Target: the VRR-NUC domain-containing protein of Agathobacter rectalis, possibly a single domain of it: MQEKDIEKKLRIGIKGIGGLCLKWVSPGYTGVPDRMILLPGGIIRFAELKAPGKTERKRQIVVQRILRHMGFIVYNSVDSVDKVQHIVAECKEVIQHNE

Starting antibody Fv, with heavy chain (HC) and light chain (LC) each numbered sequentially: VH: EVQLVESGGGLVQPGGSLRLSCAASEFIVKFSSMSWVRQAPGKGLEWVSVISDSGNIYYADSVKGRFTISRDNSKNTLYLQMNSLRAEDTGVYYCARLESDLIEYWGQGTLVTVSS VL: DIQMTQSPSSLSASVGDRVTITCQASQDVDQFLNWYQQKPGKAPKLLIFDIKILQTGVPSRFSASGSGTDFTFTISSLQPEDIATYYCHQSDDTPSTFGQGTRLEIK

Predicted starting complex, target first:
């Protein structure tokens, strides 16, 4: 299963529950997660789809810790259909609790 | 809240075996980085093993070849199989969950005593 | 493996004192240096991560600084509940490693 196929399944799954899974590109601030997950109710979560090289991994870890310290959920190593299905189900549950 | 509950410690003779269990609640072990950290009586903390959220496994040199970390996803439980136990393996064994390689959640520990 | 060396091994201080503990890594650990507190009979607790960032709920009397291989942990005004053993920890390279610990006692 290619990273592109996993990305597509996540994006479609999040769209199917009323959210958006957008690519996050941040010029001038390196190491941000690959994906920003936006959910109804003003909820933002983040996802990393692949394991980067060693140097890039260190910067990503720093950013993940900052985001988690701020209170955001960051999903790591989103590299299987099973994990995508879990993320989508978890996001659906939080949307339903806001109803 | 995240909870980690260790069990399976006890008294065992040198050369013996034990299997430690860590039952997790409020998160899925399969999708998490999990670790064992031990502490000899009156001594400091020593990392033992980790299984990453991608399934990669690492061991401390002192236990490599004797200990095996594993998980049972149907029971949401982490294990540490300890074989060929030595007196220096005596200590409290903590189960831990990592967030971005940082140990944030610890169990209360289970005591392993390796003695004649 | 990266060796972590703490000083001192034990320390006695009075309530209200400023307490300083140092930690030295055998190689540059970048910013991946953390501090844990372990009270008697309890599991360790994360206090500070990535050199100087306080974990949520940790009192502001705790602070830390440093870079590369040399790090310092400070309690600005010691309180009775701060009786514990303190550990530095590097998470830069596998295996992650802890210092030998500093036992803090009240005079």
């Amino acid at each position: 299963m290619q990273e592109k196929d996993i990305e597509k399944k996540l994006r479609i799954g999040i769209k199917g529950i009323g959210g958006l899974c957008l690519k996050w590109v941040s010029p001038g601030y390196t190491g941000v997660p690959d994906r920003m997950i936006l959910l109804p109710g003003g909820i933002i979560r983040f996802a990393e789809l692949k394991a980067p090289g060693k140097t890039e991994r260190k910067r990503q870890i720093v950013v993940q810790r900052i985001l988690r310290h701020m209170g955001f959920i960051v999903y790591n190593s989103v590299d299987s259909v099973d994990k995508v299905q879990h993320i989508v189900a978890e996001c659906k549950e939080v949307i339903q609790h806001n109803e | 809240e995240v909870q980690l509950v260790e069990s399976g410690g006890g008294l065992v003779q040198p050369g013996g075996s034990l299997r430690l269990s860590c039952a997790a609640s409020e998160f899925i072990v399969k999708f998490s980085s999990m670790s064992w950290v031990r502490q000899a009586p009156g001594k400091g903390l020593e990392w033992v093993s980790v299984i990453s959220d991608s399934g990669n496994i690492y061991y401390a040199d002192s236990v490599k070849g004797r200990f095996t970390i594993s998980r049972d996803n149907s029971k949401n439980t982490l294990y540490l199989q300890m074989n060929s136990l030595r007196a220096e393996d005596t200590g409290v064994y903590y189960c831990a969950r990592l967030e971005s390689d940082l140990i944030e959640y610890w169990g209360q520990g289970t005591l392993v005593t390796v003695s004649s | 493996d990266i060796q972590m060396t703490q000083s001192p091994s034990s320390l006695s201080a009075s309530v209200g004192d400023r307490v300083t503990i140092t930690c030295q890594a055998s190689q540059d650990v970048d910013q991946f240096l953390n501090w844990y507190q372990q009270k008697p009979g309890k599991a360790p607790k994360l206090l500070i991560f990535d050199i100087k960032i306080l974990q949520t709920g940790v009192p502001s009397r705790f602070s830390a600084s440093g870079s590369g291989t040399d790090f310092t942990f400070t309690i600005s005004s010691l309180q009775p509940e701060d009786i514990a053993t303190y550990y530095c920890h590097q998470s830069d390279d596998t295996p992650s490693t802890f210092g030998q610990g500093t036992r803090l006692e009240i005079k």

Nothing here was measured: every structure and outcome comes from a predictive model.

## Variant 1

Problem: What do HC D53V in CDR-H2 and HC S100P in CDR-H3 do to the starting design?

Solution: The pair is computed to be unfavorable, and the model cannot place the antibody reliably. HC Asp53 hydrogen-bonds to target Ser77, while HC Ser100 bonds to target Gln64, Arg68 and, through the backbone, Arg65. Neither new side chain can hydrogen-bond, so either mutation could be responsible. The starting design remains the template.

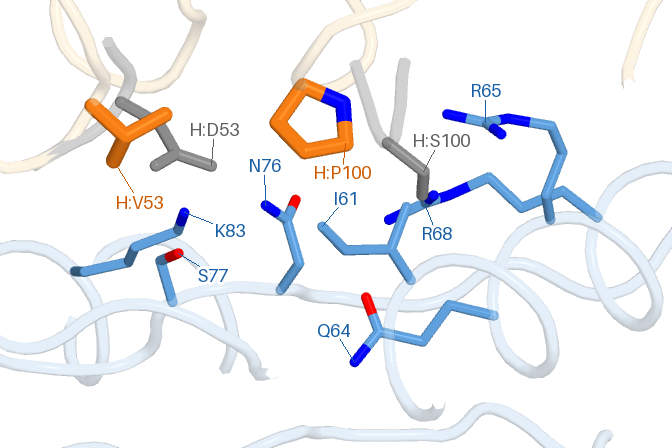
HC S100P and D53V near target Gln64, Arg65, Arg68 and Ser77, with old side chains gray, new ones orange and target residues blue. These views use one predicted model apiece and draw its polar contacts as dashes; the discussion ignores those that don't recur across predictions.

## Variant 2

Problem: How does the template respond to LC Q55K in CDR-L2 with LC D92Y in CDR-L3?

Solution: They are expected to enhance affinity, and both enter the template. LC Tyr92 trades aspartate's salt bridge with target Lys58 for packing and a backbone hydrogen bond; an aromatic ring can lie along lysine's hydrocarbon stem. LC Gln55 only grazed target His69, and Lys55 has no lasting contact. Tyrosine offers the likelier explanation, but is not tested alone.

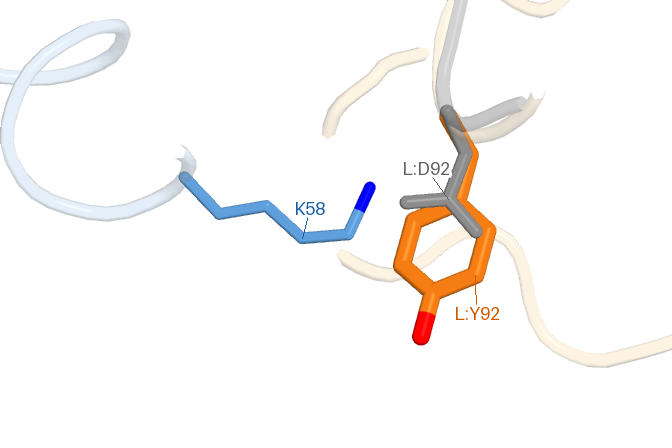
LC D92Y beside target Lys58.

## Variant 3

Problem: Does a larger side chain suit CDR-L1, as in LC Q31W?

Solution: The mutation is predicted to be harmful and is dropped. LC Gln31 rests against target Val62, whereas tryptophan finds no stable partner. HC Ser100 gains packing on target Arg65, but the HC Asp101 salt bridge to target Arg57 and the LC Ser91 hydrogen bond to Arg65 disappear. The bulky ring may shift the interface.

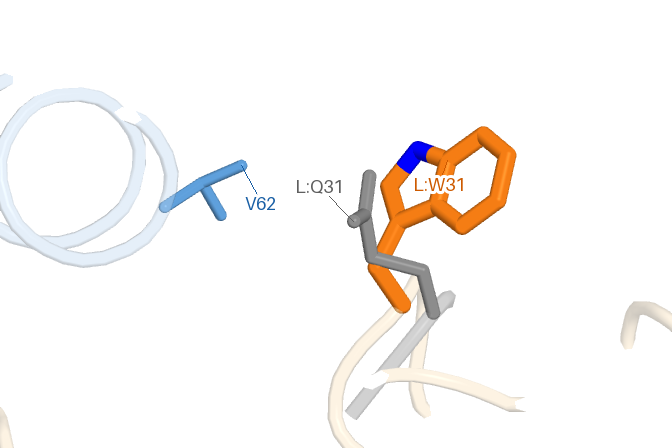
LC Q31W beside target Val62.

## Variant 4

Problem: What follows from LC F32W in CDR-L1 plus LC L54A in CDR-L2?

Solution: Affinity is expected to fall, so the template stands. LC Trp32 keeps phenylalanine's packing on target Lys58, Val62 and Arg65 and adds Ile61, while HC Ser100 also settles against Arg65. LC position 54 skims target His69 either way. These contacts do not explain the loss.

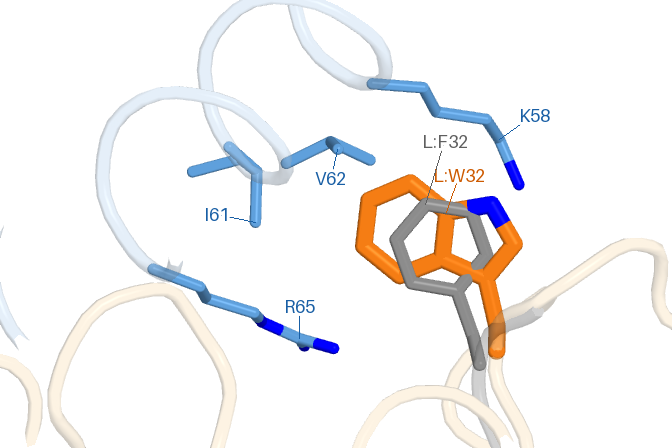
LC F32W among target Lys58, Ile61, Val62 and Arg65.

## Variant 5

Problem: What if HC K30L in CDR-H1 accompanies HC L102R in CDR-H3?

Solution: This is computed to be strongly unfavorable, leaving no trustworthy binding geometry, and is discarded. Leucine cannot replace HC Lys30's salt bridge to target Asp82. Where HC Leu102 lay against target Arg65, arginine would bring like charges together. Either could account for the result.

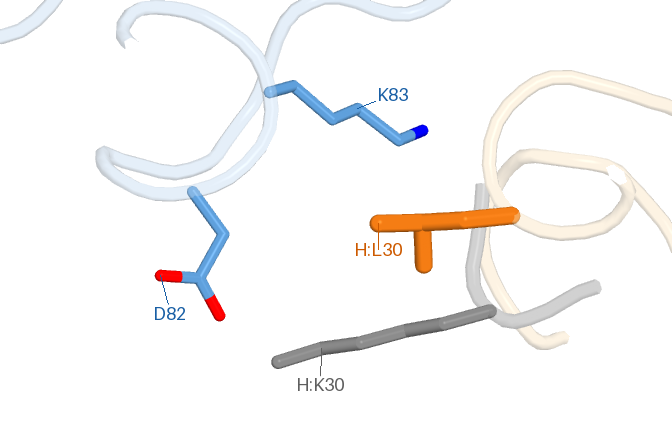
HC K30L near target Asp82 and Lys83.

## Variant 6

Problem: What is the effect of HC E99S in CDR-H3 with LC L54N in CDR-L2?

Solution: The pair is predicted to be harmless but no improvement, and is not kept. HC Ser99 still touches target Arg68 without glutamate's salt bridge, and LC Asn54 brushes target His69 as leucine did. The charge pair appears dispensable, perhaps because water competes for it.

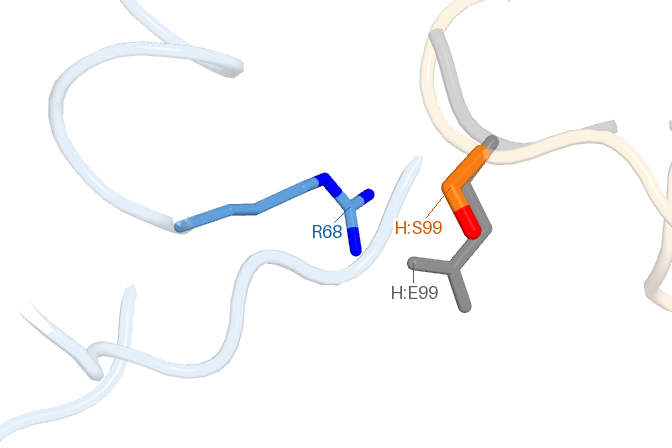
HC E99S beside target Arg68.

## Variant 7

Problem: Can an aromatic ring move between loops, through HC L102Y and LC F32I?

Solution: A large drop in affinity is expected, with no reliable docking, and the template stays. HC Leu102 and LC Phe32 both press against target Arg65, the latter also covering target Lys58 and Val62. Tyrosine may crowd this patch, or isoleucine may cover it poorly; their effects cannot be separated.

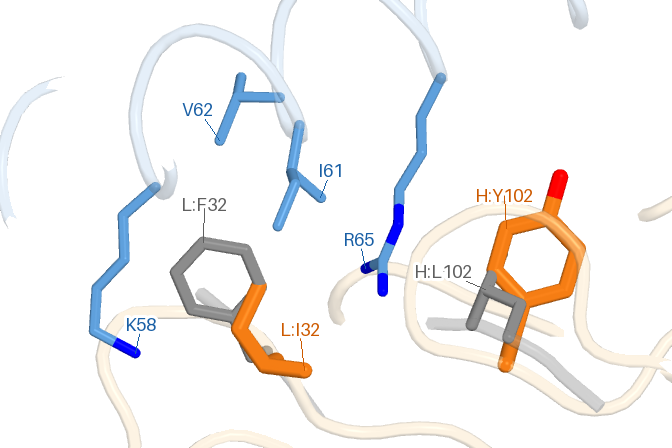
LC F32I and HC L102Y, overlaid on the template's pose, with target Lys58, Ile61, Val62 and Arg65.

## Variant 8

Problem: How does CDR-H1 take a proline, HC I28P?

Solution: The change is computed to be neutral and is left out. HC Pro28 leans on target His86 just as isoleucine does, suggesting that either nonpolar side chain suffices.

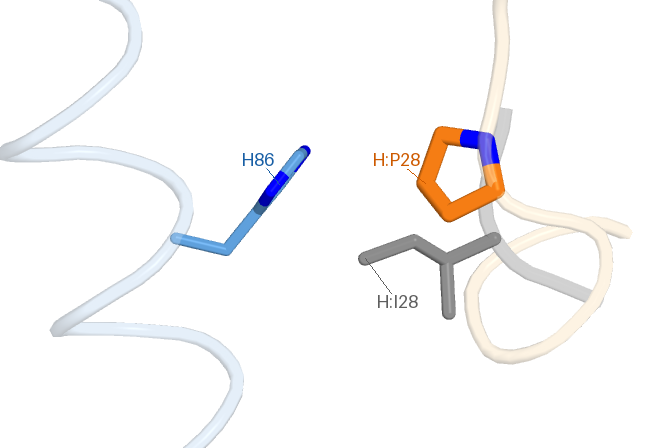
HC I28P beside target His86.

## Variant 9

Problem: What happens when HC D101G removes a side chain from CDR-H3?

Solution: Affinity is expected to hold steady, so the template is unchanged. HC Asp101's salt bridge to target Arg57 goes, and glycine merely grazes target Arg65. Meanwhile HC Ser54 gains a hydrogen bond to target Asp79. Either that compensates, or the bridge contributes little.

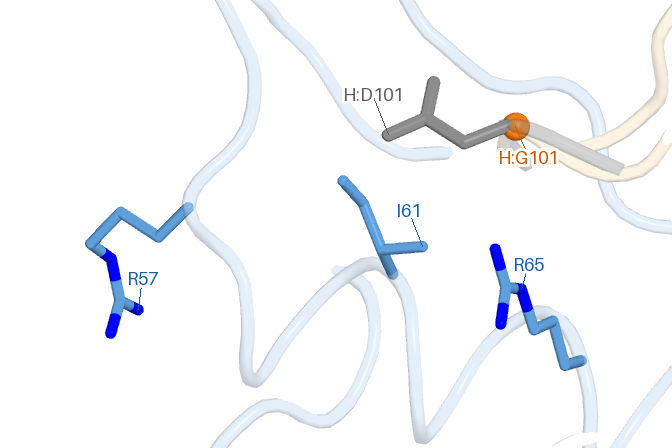
HC D101G near target Arg57, Ile61 and Arg65.

## Variant 10

Problem: How do HC F31T in CDR-H1 and LC L54I in CDR-L2 fare together?

Solution: They are predicted to be very harmful, yield no dependable complex, and are set aside. HC Phe31 spreads across target Asp82, Lys83 and His86, with a backbone hydrogen bond to Lys83. Threonine is probably too small to cover that surface. LC Leu54 hardly reaches target His69, making it the weaker suspect.

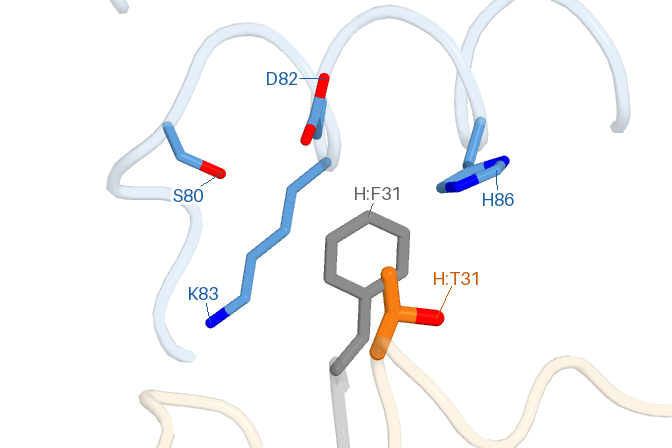
HC F31T near target Asp82, Lys83 and His86.

## Variant 11

Problem: What about a long, charged side chain there, HC F31R alone?

Solution: This is also computed to be strongly unfavorable, again without a credible pose, and is rejected. Arginine could pair with target Asp82 but would also approach the positive Lys83. Taken with threonine, this suggests that HC Phe31's broad nonpolar ring is what matters.

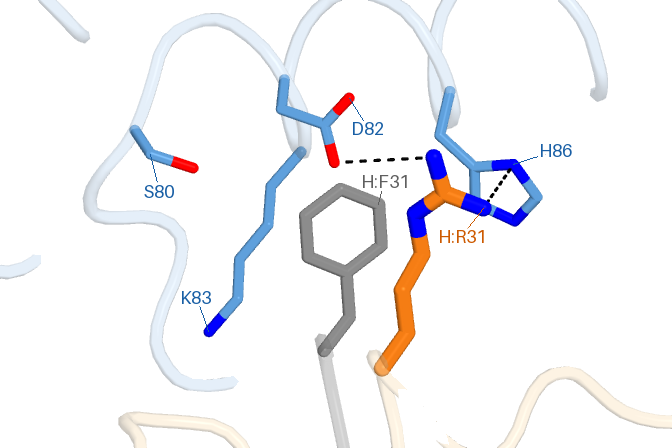
HC F31R near target Asp82, Lys83 and His86.

## Variant 12

Problem: What comes of pairing LC L54I with LC S96Q in CDR-L3?

Solution: The combination is predicted to be helpful and becomes the template. LC Ile54 still only skims target His69, neither residue at LC 96 holds a target contact, and HC Asp101 loses its bridge to target Arg57. The contacts leave the gain unexplained, though it further implicates HC F31T in variant 10.

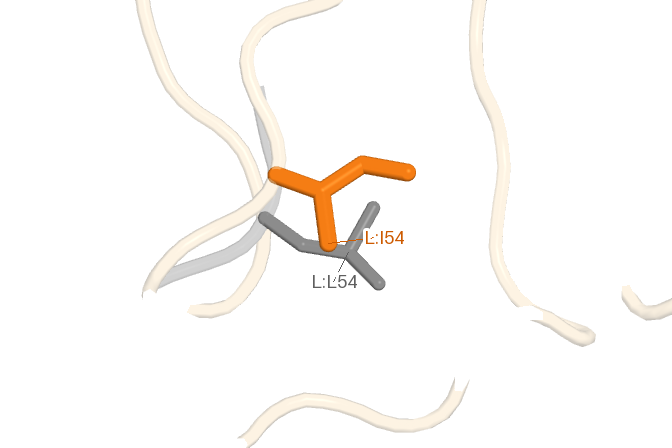
LC L54I, with no target residue near enough to draw.

## Variant 13

Problem: What does a negative charge in CDR-L3, LC S91D, do?

Solution: It is expected to enhance affinity and joins the template. LC Ser91's hydrogen bond to target Arg65 becomes a salt bridge, alongside the one from LC Asp50. The mutation acts alone, so the gain is its own, probably because the carboxylate complements an arginine partly sheltered by nonpolar side chains.

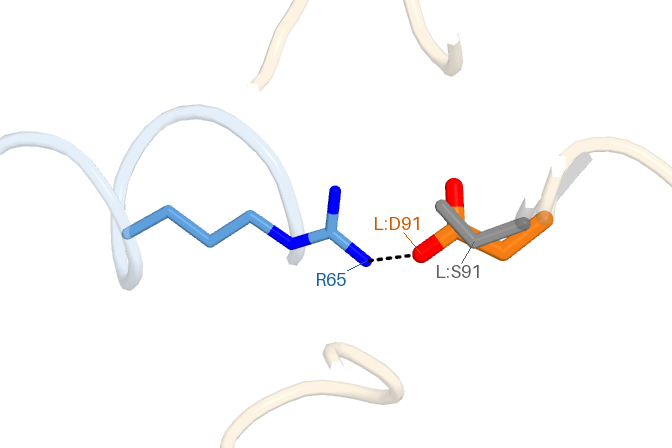
LC S91D beside target Arg65.

## Variant 14

Problem: How does this template take HC I28P with LC P95R in CDR-L3?

Solution: No real change is predicted, and neither is adopted. HC Pro28 preserves the packing on target His86, while LC position 95 has no persistent target contact as proline or arginine.

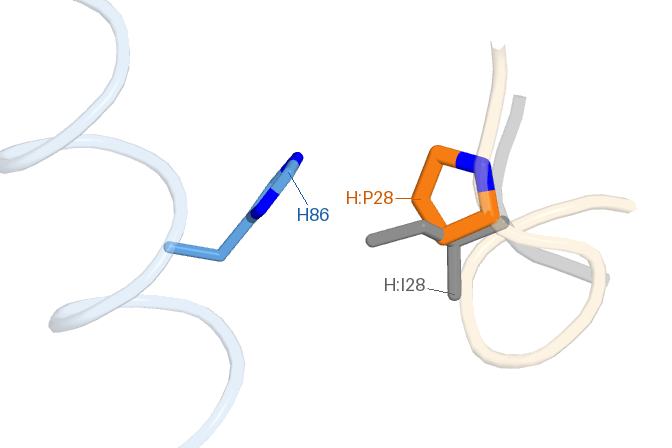
HC I28P next to target His86.

## Variant 15

Problem: And HC I28P combined with HC D101G?

Solution: The pair is computed to be neutral, leaving the template in place. HC Pro28 again meets target His86. HC Asp101 now only brushes target Ile61 and Arg65, so glycine, which still grazes Arg65, gives up little.

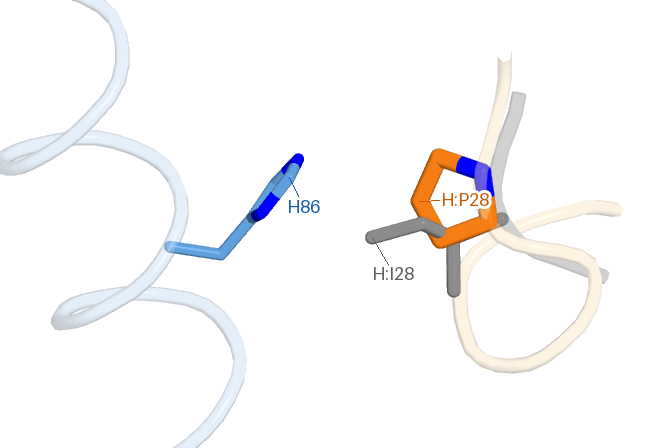
HC I28P shown with target His86.

## What the target wants

The best design is variant 13, carrying LC L54I, Q55K, S91D, D92Y and S96Q. It is predicted to be far better than the start, with a confidently modelled interface.

Final sequence: VH: EVQLVESGGGLVQPGGSLRLSCAASEFIVKFSSMSWVRQAPGKGLEWVSVISDSGNIYYADSVKGRFTISRDNSKNTLYLQMNSLRAEDTGVYYCARLESDLIEYWGQGTLVTVSS VL: DIQMTQSPSSLSASVGDRVTITCQASQDVDQFLNWYQQKPGKAPKLLIFDIKIIKTGVPSRFSASGSGTDFTFTISSLQPEDIATYYCHQDYDTPQTFGQGTRLEIK

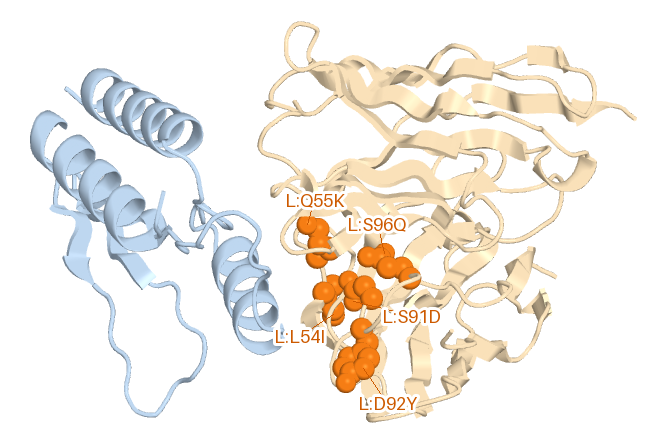
The final complex, target pale blue and antibody pale orange, with side chains that differ from the start as orange spheres.

The predictions favor surrounding helical target Arg65 with carboxylates at LC 50 and 91 and packing from HC Leu102, LC Phe32 and LC Phe49. Nearby, the favored design sets LC Tyr92 against target Lys58, and LC Phe49 and Ile53 against target His69. On a second helix, target Asp82, Lys83 and His86 appear to want HC Phe31's ring, with HC Lys30 supplying a countercharge. Polar side chains at HC 53 and 100 seem worth keeping for their hydrogen bonds, though they were only changed together.

HC 28, 99 and 101 look tolerant of the substitutions tried, so not every salt bridge needs protecting. The predictions argue against replacing HC Phe31 or putting tryptophan at LC 31 and, on the evidence of paired mutations only, against altering LC Phe32 or placing arginine or tyrosine at HC 102.